The target is a histidine-containing phosphotransfer protein from vascular plants (Tracheophyta).

Target sequence: MDPGMLQRQYVELMQASFQENLLDDQFSQLQQLQDPTNPDFVAEVVSLFFEDSEKLLNDLSKTFEHNPMNFKQIDAYVHQFKGSSASIGAARVKALCVAFRAYCEEENRDGCWQCLQQVKREFFLVKTRLQALLQLEEKIIAAGGTVPLLE

Starting minibinder sequence: MPSRRRRRRRRRRRRRIAEIFRLLDEYLEEHGVDLAEFDRHFGPFREDPDFDMRLLFAALRQFFRKNGLPEEFLDELEALA

Modelled complex:
């Protein structure tokens, strides 16, 4: 296994992630905190983000089953999701949460529903990208290489 | 707009997080840790405090471990959260 080829793939995928604004500098800050004493740190934090986000999206989806719609409860879930997304560097999900909260303030059911669908798609995209990045990290380490850091 | 009960919970949570960071700043200064380095990693948590608390403490434990600091202090802070 050629660690140089895997490292190039990793750098390209990370660069694409930042260029697309799928991840921002907060993710880089988490990567810089990882060290040899806990080489699984970023993976652990990403796993907590997935767990929290999946629970929030499930709970949020359930709020759309009620009449009348509880916009205050939706806003509370979206606010928490915004905070968690910001903390991991999931910039596009964070931005959608901002738009989602505006529809909650307007009590716009159709707008909120559309934002929920967009947030689900964007979460799936960032989850898939983070999983691919972590998989490449594992392959680089298994090949005897070191995971590159970007600036 | 969030309910009055949820707004009060968010205010109490924000105060708890501010207290956690105040205690962290004091502790880190006492142990000679570079607060500028700390703030590079944790500034966003101060500025947008509505994150999952588990994310903050995972990052704090990593920072303490990396800097040779006792994680027992973090156990005390986590009990406050």
């Amino acid at each position: 296994m050629d660690p140089g080829m895997l490292q190039r793939q990793y750098v390209e995928l990370m660069q694409a992630s930042f260029q697309e604004n799928l991840l921002d500098d907060q993710f880089s800050q988490l990567q810089q905190l990882q060290d040899p004493t806990n080489p699984d740190f970023v993976a652990e934090v990403v796993s907590l983000f997935f767990e929290d986000s999946e629970k929030l999206l499930n709970d949020l989806s359930k709020t759309f089953e009620h009449n009348p719609m509880n916009f205050k409860q939706i806003d509370a879930y979206v606010h928490q999701f915004k905070g968690s997304s910001a903390s991991i560097g999931a910039a596009r999900v964070k931005a959608l949460c901002v738009a989602f909260r505006a529809y909650c303030e307007e009590e716009n059911r159709d707008g909120c529903w559309q934002c929920l669908q967009q947030v689900k798609r964007e979460f799936f995209l960032v989850k898939t990208r983070l999983q691919a990045l972590l998989q490449l990290e594992e392959k680089i380490i298994a090949a005897g290489g070191t995971v590159p850091l970007l600036e | 707009m969030p309910s009055r009960r949820r707004r009060r919970r968010r205010r109490r949570r924000r105060r708890r997080i501010a207290e956690i960071f105040r205690l962290l700043d004091e502790y880190l200064e006492e142990h000679g840790v570079d607060l500028a380095e700390f703030d590079r990693h944790f500034g966003p948590f101060r500025e947008d405090p509505d994150f999952d608390m588990r994310l903050l403490f995972a990052a704090l434990r990593q920072f303490f471990r990396k800097n040779g600091l006792p994680e027992e202090f973090l156990d005390e802070l986590e009990a406050l959260a």

All structures and outcomes described here are computed predictions, and none has been checked by experiment.

## Step 1: Q62M and F63S

Together, Q62M and F63S are predicted to diminish binding relative to the starting design. In binder helix 3, Q62 rests against target L33 and F41 and hydrogen-bonds to target D35, N38 and the L33 backbone. Methionine preserves the packing but has no amide to make those bonds. The small serine at 63 also gives up most of phenylalanine's contact with target L33. Either loss could matter, and the starting design remains the current lead.

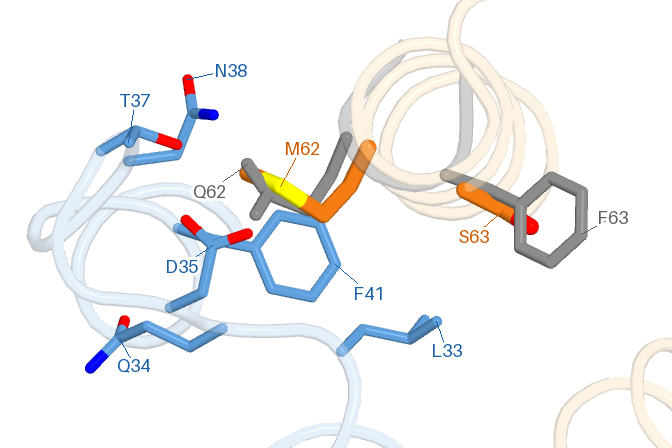
Q62M and F63S near target L33, D35, N38 and F41, with old side chains in gray, new ones in orange and target residues in blue. Each close-up shows one of several predicted models, with close polar atoms joined by dashes; the description keeps to bonds found in a majority of the models.

## Step 2: D52K and Q62V

Pairing D52K with Q62V is predicted to diminish binding. The binder's loop residue D52 lies against the target's own D52. Lysine removes this meeting of like charges, but the loop's backbone hydrogen bond to target S84 disappears. Valine at 62, like methionine, packs without hydrogen bonding. The lost bonds may outweigh any electrostatic relief, and neither mutation is kept.

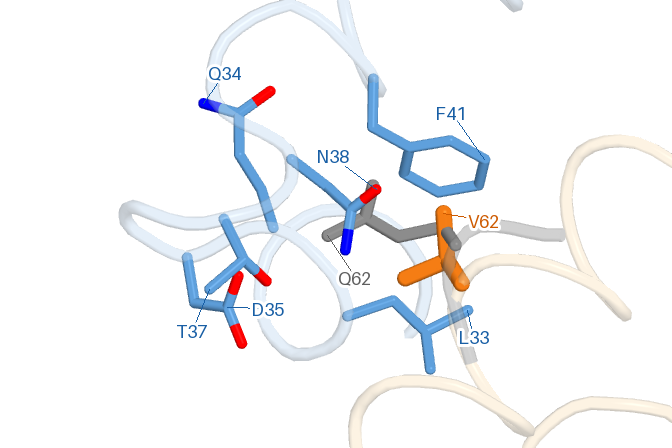
Q62V beside target L33, D35, N38 and F41.

## Step 3: D52H and Q62R

The combination of D52H and Q62R is predicted to diminish binding sharply. The binder can no longer be placed reliably on the target, so there are no new contacts to interpret. Arginine may fit poorly where glutamine bonded to the target loop, but its effect cannot be separated from the histidine's. Both are discarded.

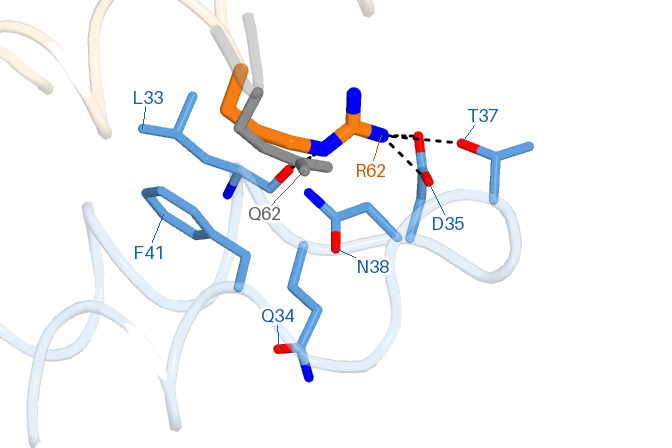
Q62R with target L33, D35, N38 and F41.

## Step 4: K66D

On its own, K66D is predicted to greatly diminish binding. K66, in binder helix 3, hydrogen-bonds to the backbone of target Q32 and lies against target D35. The mutant yields no dependable bound structure, but chemistry suggests a cause: aspartate cannot donate that hydrogen bond, and it would bring negative charge toward an acidic residue. Lysine stays.

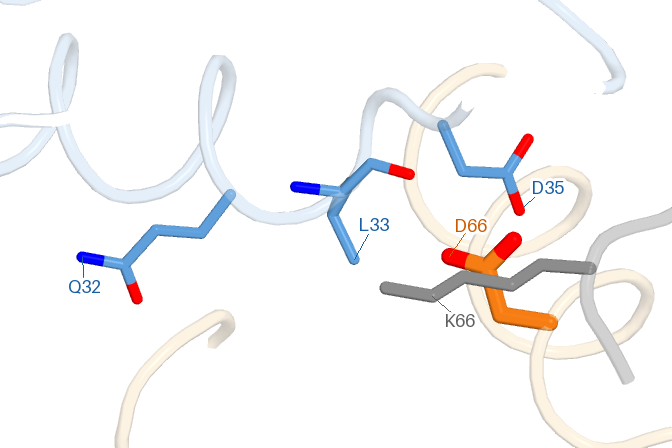
K66D near target Q32, L33 and D35.

## Step 5: Q62V and R65F

Introducing Q62V and R65F is predicted to diminish binding. Valine again forfeits glutamine's hydrogen bonds, and binder R10 loses contact with target H79. Phenylalanine at 65 settles against target T37, whereas arginine only grazed target N38, and binder K66 gains a bond to the target L33 backbone. These additions apparently fail to compensate, so the current lead stands.

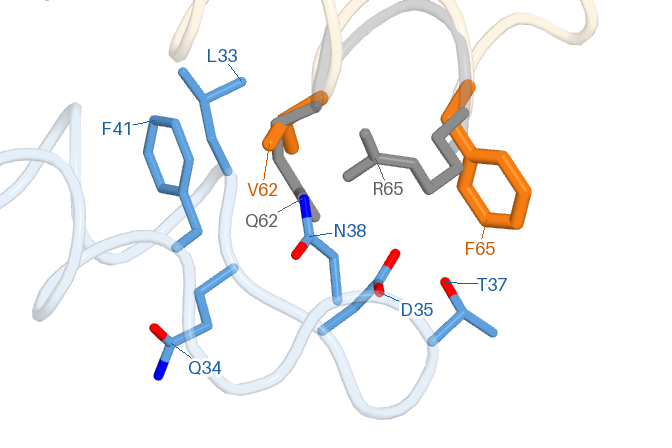
Q62V and R65F alongside target L33, T37, N38 and F41.

## Step 6: P44V and K66R

P44V with K66R is predicted to boost binding. In binder helix 2, proline at 44 touches target Q26; valine keeps that contact and also reaches target A86 and S87. Arginine at 66 preserves the bond to the target Q32 backbone, although packing against target D35 is lost, as is binder R10's contact with target H79. The branched valine's broader fit is a plausible source of the gain, but the pair does not isolate it. Both mutations enter the current lead.

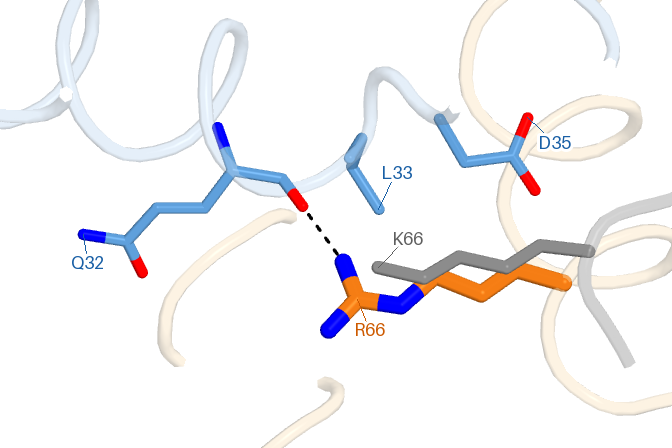
K66R beside target Q32, L33 and D35.

## Step 7: D50T and R66H

With D50T and R66H, predicted binding is about the same. Threonine in the binder loop still lies against target H79 and hydrogen-bonds to its backbone. Histidine at 66 bonds to target D35 instead of target Q32. Elsewhere, binder D48 and L55 gain contacts while binder H41 loses a hydrogen bond. The exchanges seem to balance, and neither mutation is adopted.

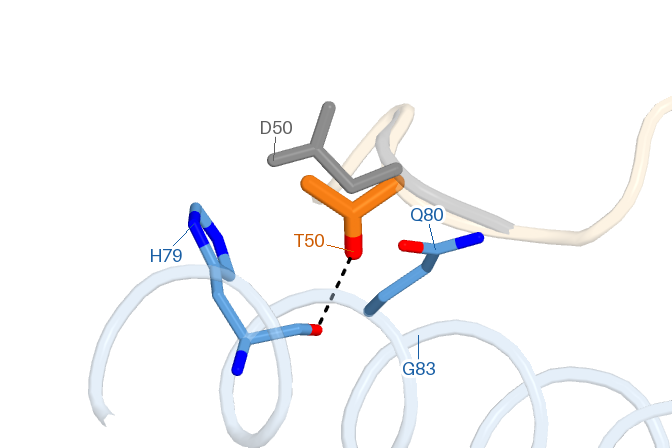
D50T near target H79, Q80 and G83.

## Step 8: R66Q

R66Q is predicted to leave binding essentially unchanged. Glutamine trades the bond to the target Q32 backbone for one to the target L33 backbone, and packs against that leucine. Position 66 therefore appears not to need a positive charge, since a neutral hydrogen-bond donor serves about as well. The current lead retains arginine.

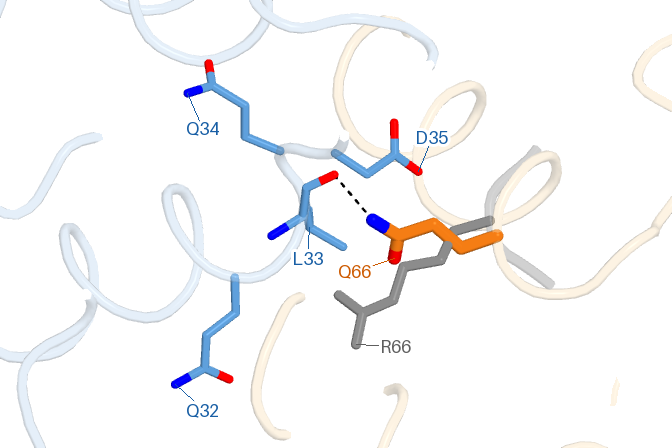
R66Q with target Q32, L33, Q34 and D35.

## Step 9: R54K and R65T

R54K and R65T make little difference to predicted binding. In binder helix 3, lysine at 54 still lies along target L48, while its salt bridge moves from target E51 to target D52. A long, basic side chain can apparently use either acid. Position 65 remains at the fringe, with threonine just brushing target T37. Neither mutation is carried forward.

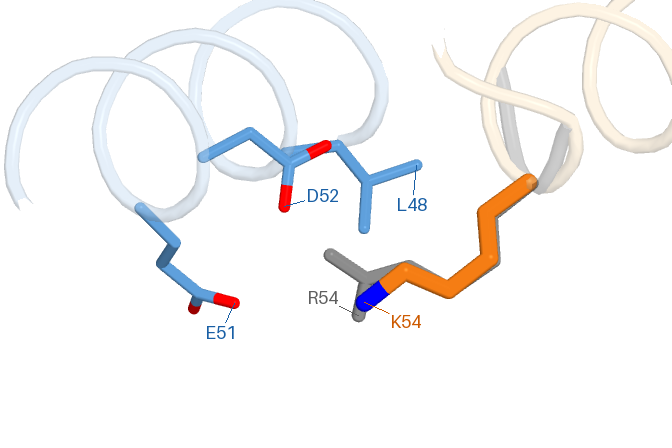
R54K near target L48, E51 and D52.

## Step 10: F51I and R66D

Combining F51I and R66D is predicted to diminish binding severely. Aspartate at 66 loses the bond to the target Q32 backbone and sits close to the like charge of target D35. In the binder loop, isoleucine loses phenylalanine's light contacts with target G83, S84 and S87. Step 4 suggests that aspartate could suffice for the damage, though F51I may contribute. Both are dropped.

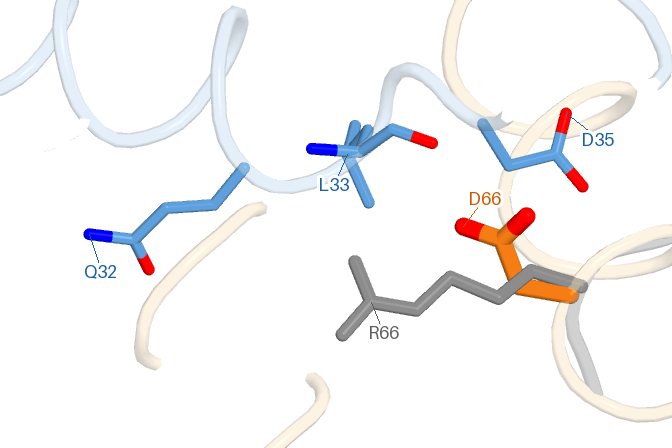
R66D beside target Q32, L33 and D35.

## Step 11: R40H

Predicted binding holds roughly steady with R40H. Arginine at this site in binder helix 2 only skims target Q26 and Q29, whereas histidine hydrogen-bonds to target Q32. Binder D52 also gains packing against target S84. However, binder H41 loses its bond to target Q29 and binder R54 leaves target L48, which may cancel the benefit. R40 is retained.

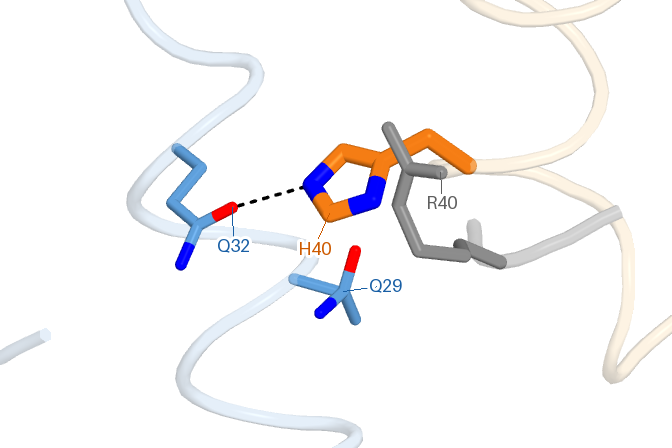
R40H near target Q29 and Q32.

## Step 12: R14S and A58I

R14S plus A58I has no appreciable effect on predicted binding. Position 14, in binder helix 1, makes no lasting target contact with either side chain. Position 58, in helix 3, faces the hydrophobic target residues F41, V45 and L48, yet isoleucine engages them as lightly as alanine does. The extra bulk adds no firm packing, and the current lead is unchanged.

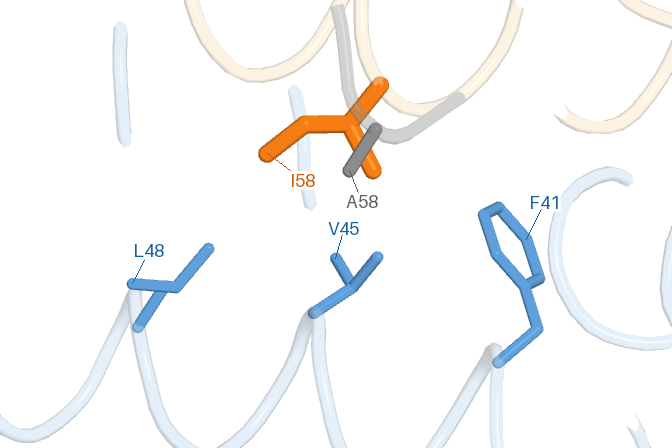
A58I facing target F41, V45 and L48.

## Step 13: D48P and Q62H

D48P together with Q62H is predicted to diminish binding drastically, and no trustworthy complex emerges. Proline removes the binder loop's carboxylate, which formed a salt bridge with target K82, and may also distort the backbone. Histidine may be unable to reproduce glutamine's bonding geometry at 62. Both explanations are conjectural, and the pair is rejected.

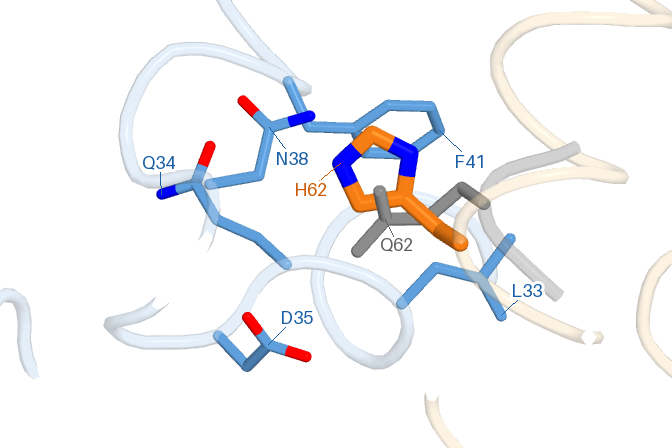
Q62H with target L33, D35, N38 and F41.

## Step 14: R6Q

The single mutation R6Q is predicted to boost binding. In the current lead, this helix 1 arginine only grazes target N70 and Q73. Glutamine packs against target K72 and hydrogen-bonds to its backbone. Other contacts form too: binder S3 with target K72, binder R10 with target H79, and binder D48 with target A86. Removing a positive charge near the target lysine may let the helix settle closer. R6Q joins the current lead.

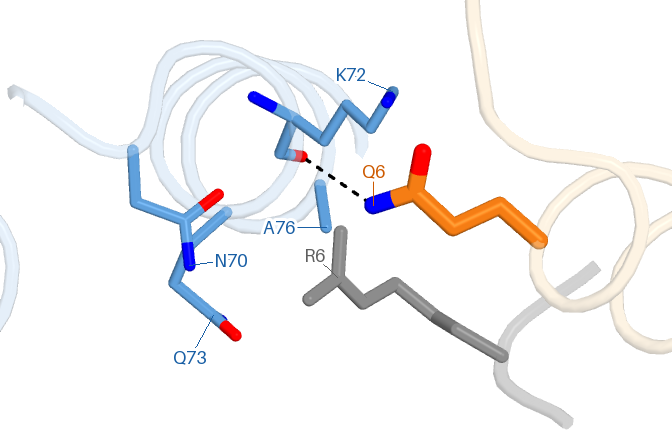
R6Q near target N70, K72, Q73 and A76.

## Step 15: S3Q and D52R

S3Q and D52R are jointly predicted to diminish binding. Arginine at binder position 52 forms a salt bridge with target D52, but, as with lysine, the backbone bond to target S84 vanishes. Binder positions 3 and 6 both lose packing against target K72, and binder V44 slips off target S87. An attractive charge pair apparently cannot repay these losses. Neither mutation is kept.

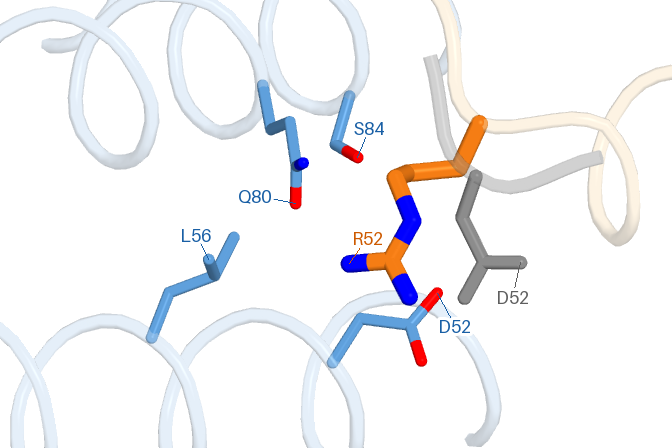
Binder D52R beside target D52, L56, Q80 and S84.

## Step 16: L55S

L55S is predicted to diminish binding. Leucine in binder helix 3 nestles against target V45, L48 and S84, while serine makes only glancing contact with target L48 and S87. The backbone bond from binder D52 to target S84 is also lost. A small polar group probably leaves this largely hydrophobic patch poorly covered, so leucine stays.

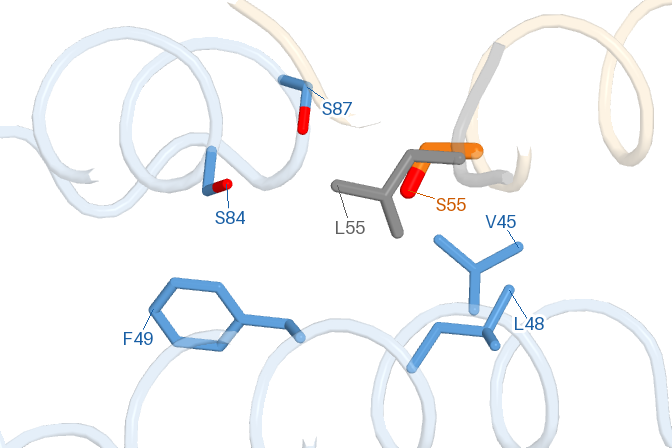
L55S among target V45, L48, F49, S84 and S87.

## Step 17: R10Y and A58R

Making R10Y and A58R is predicted to diminish binding. Binder R10 forms a salt bridge with target D75 and rests on target H79; tyrosine here does neither and merely brushes target R101. Binder S3 and Q6 also lose their hold on target K72. New salt bridges, from binder R58 to target E44 and binder R54 to target D52, seem insufficient to offset the loosening of helix 1. The pair is set aside.

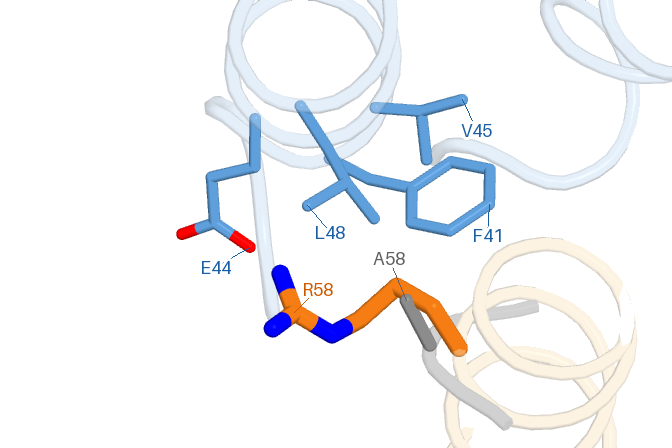
A58R near target F41, E44, V45 and L48.

## Step 18: L55I and R66K

After L55I and R66K, predicted binding is much as before. Isoleucine packs against target L48 and F49, and lysine maintains the bond to the target Q32 backbone. Binder Q6 loses contact with target K72 and binder D52 loses its bond to target S84; the contacts do not explain why this costs so little. The current lead stays as it is.

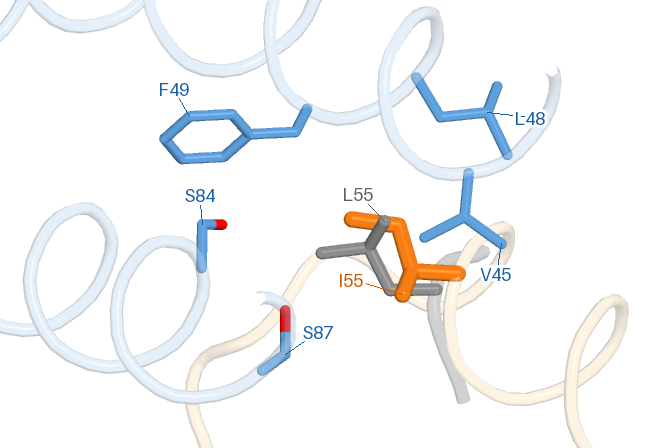
L55I among target V45, L48, F49 and S84.

## Step 19: R10Y and D50Q

R10Y paired with D50Q is predicted to boost binding. Tyrosine gives up the salt bridge to target D75 but this time lies against target H79. The longer glutamine at 50 keeps contact with target H79 and extends to target Q80. Binder D48 gains a hydrogen bond to target H79 while leaving target A86. Fuller enclosure of the histidine may explain the gain, although neither mutation is isolated, and step 17 shows that tyrosine's placement depends on context. Both are kept.

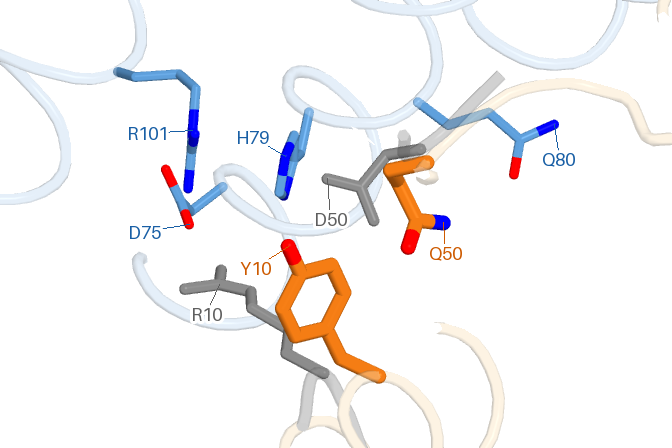
D50Q and R10Y with target D75, H79, Q80 and R101.

## The resulting design

The best design overall carries R6Q, R10Y, P44V, D50Q and K66R. Together they are predicted to boost binding greatly over the start, and the interface is modelled with confidence.

Final sequence: MPSRRQRRRYRRRRRRIAEIFRLLDEYLEEHGVDLAEFDRHFGVFREDPQFDMRLLFAALRQFFRRNGLPEEFLDELEALA

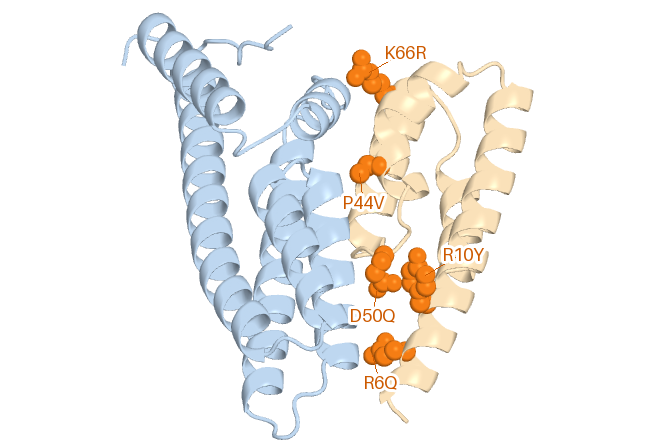
The whole final complex, with the target in pale blue, the binder in pale orange and side chains that differ from the start as orange spheres.

## What this target wants from a binder

Along target Q32 to N38, the predictions favor hydrogen-bond donors backed by packing. Binder Q62 supplies both, with binder F63 against target L33. Every variant that replaces Q62 fares worse, although each carries a second mutation. Binder position 66 accepts arginine or glutamine, and apparently lysine or histidine. Aspartate there, next to target D35, is the clearest thing to avoid.

Around target L48, the predictions favor a sizeable aliphatic side chain at binder position 55, leucine or isoleucine rather than serine. Beside it, a long basic residue at 54 can reach target E51 or D52.

Along target K72 to S87, the favored binder has neutral glutamine at 6 beside target K72, and valine at 44 against target A86 and S87. Binder Y10, D48 and Q50 surround target H79, with the aspartate also pairing with target K82. Of these choices, only Q6 shows a predicted benefit in isolation.

The predictions do not favor adding salt bridges at the expense of existing contacts. The paired mutations that place a basic residue at binder position 52 or 58 all lose hydrogen bonds, and all are predicted to diminish binding.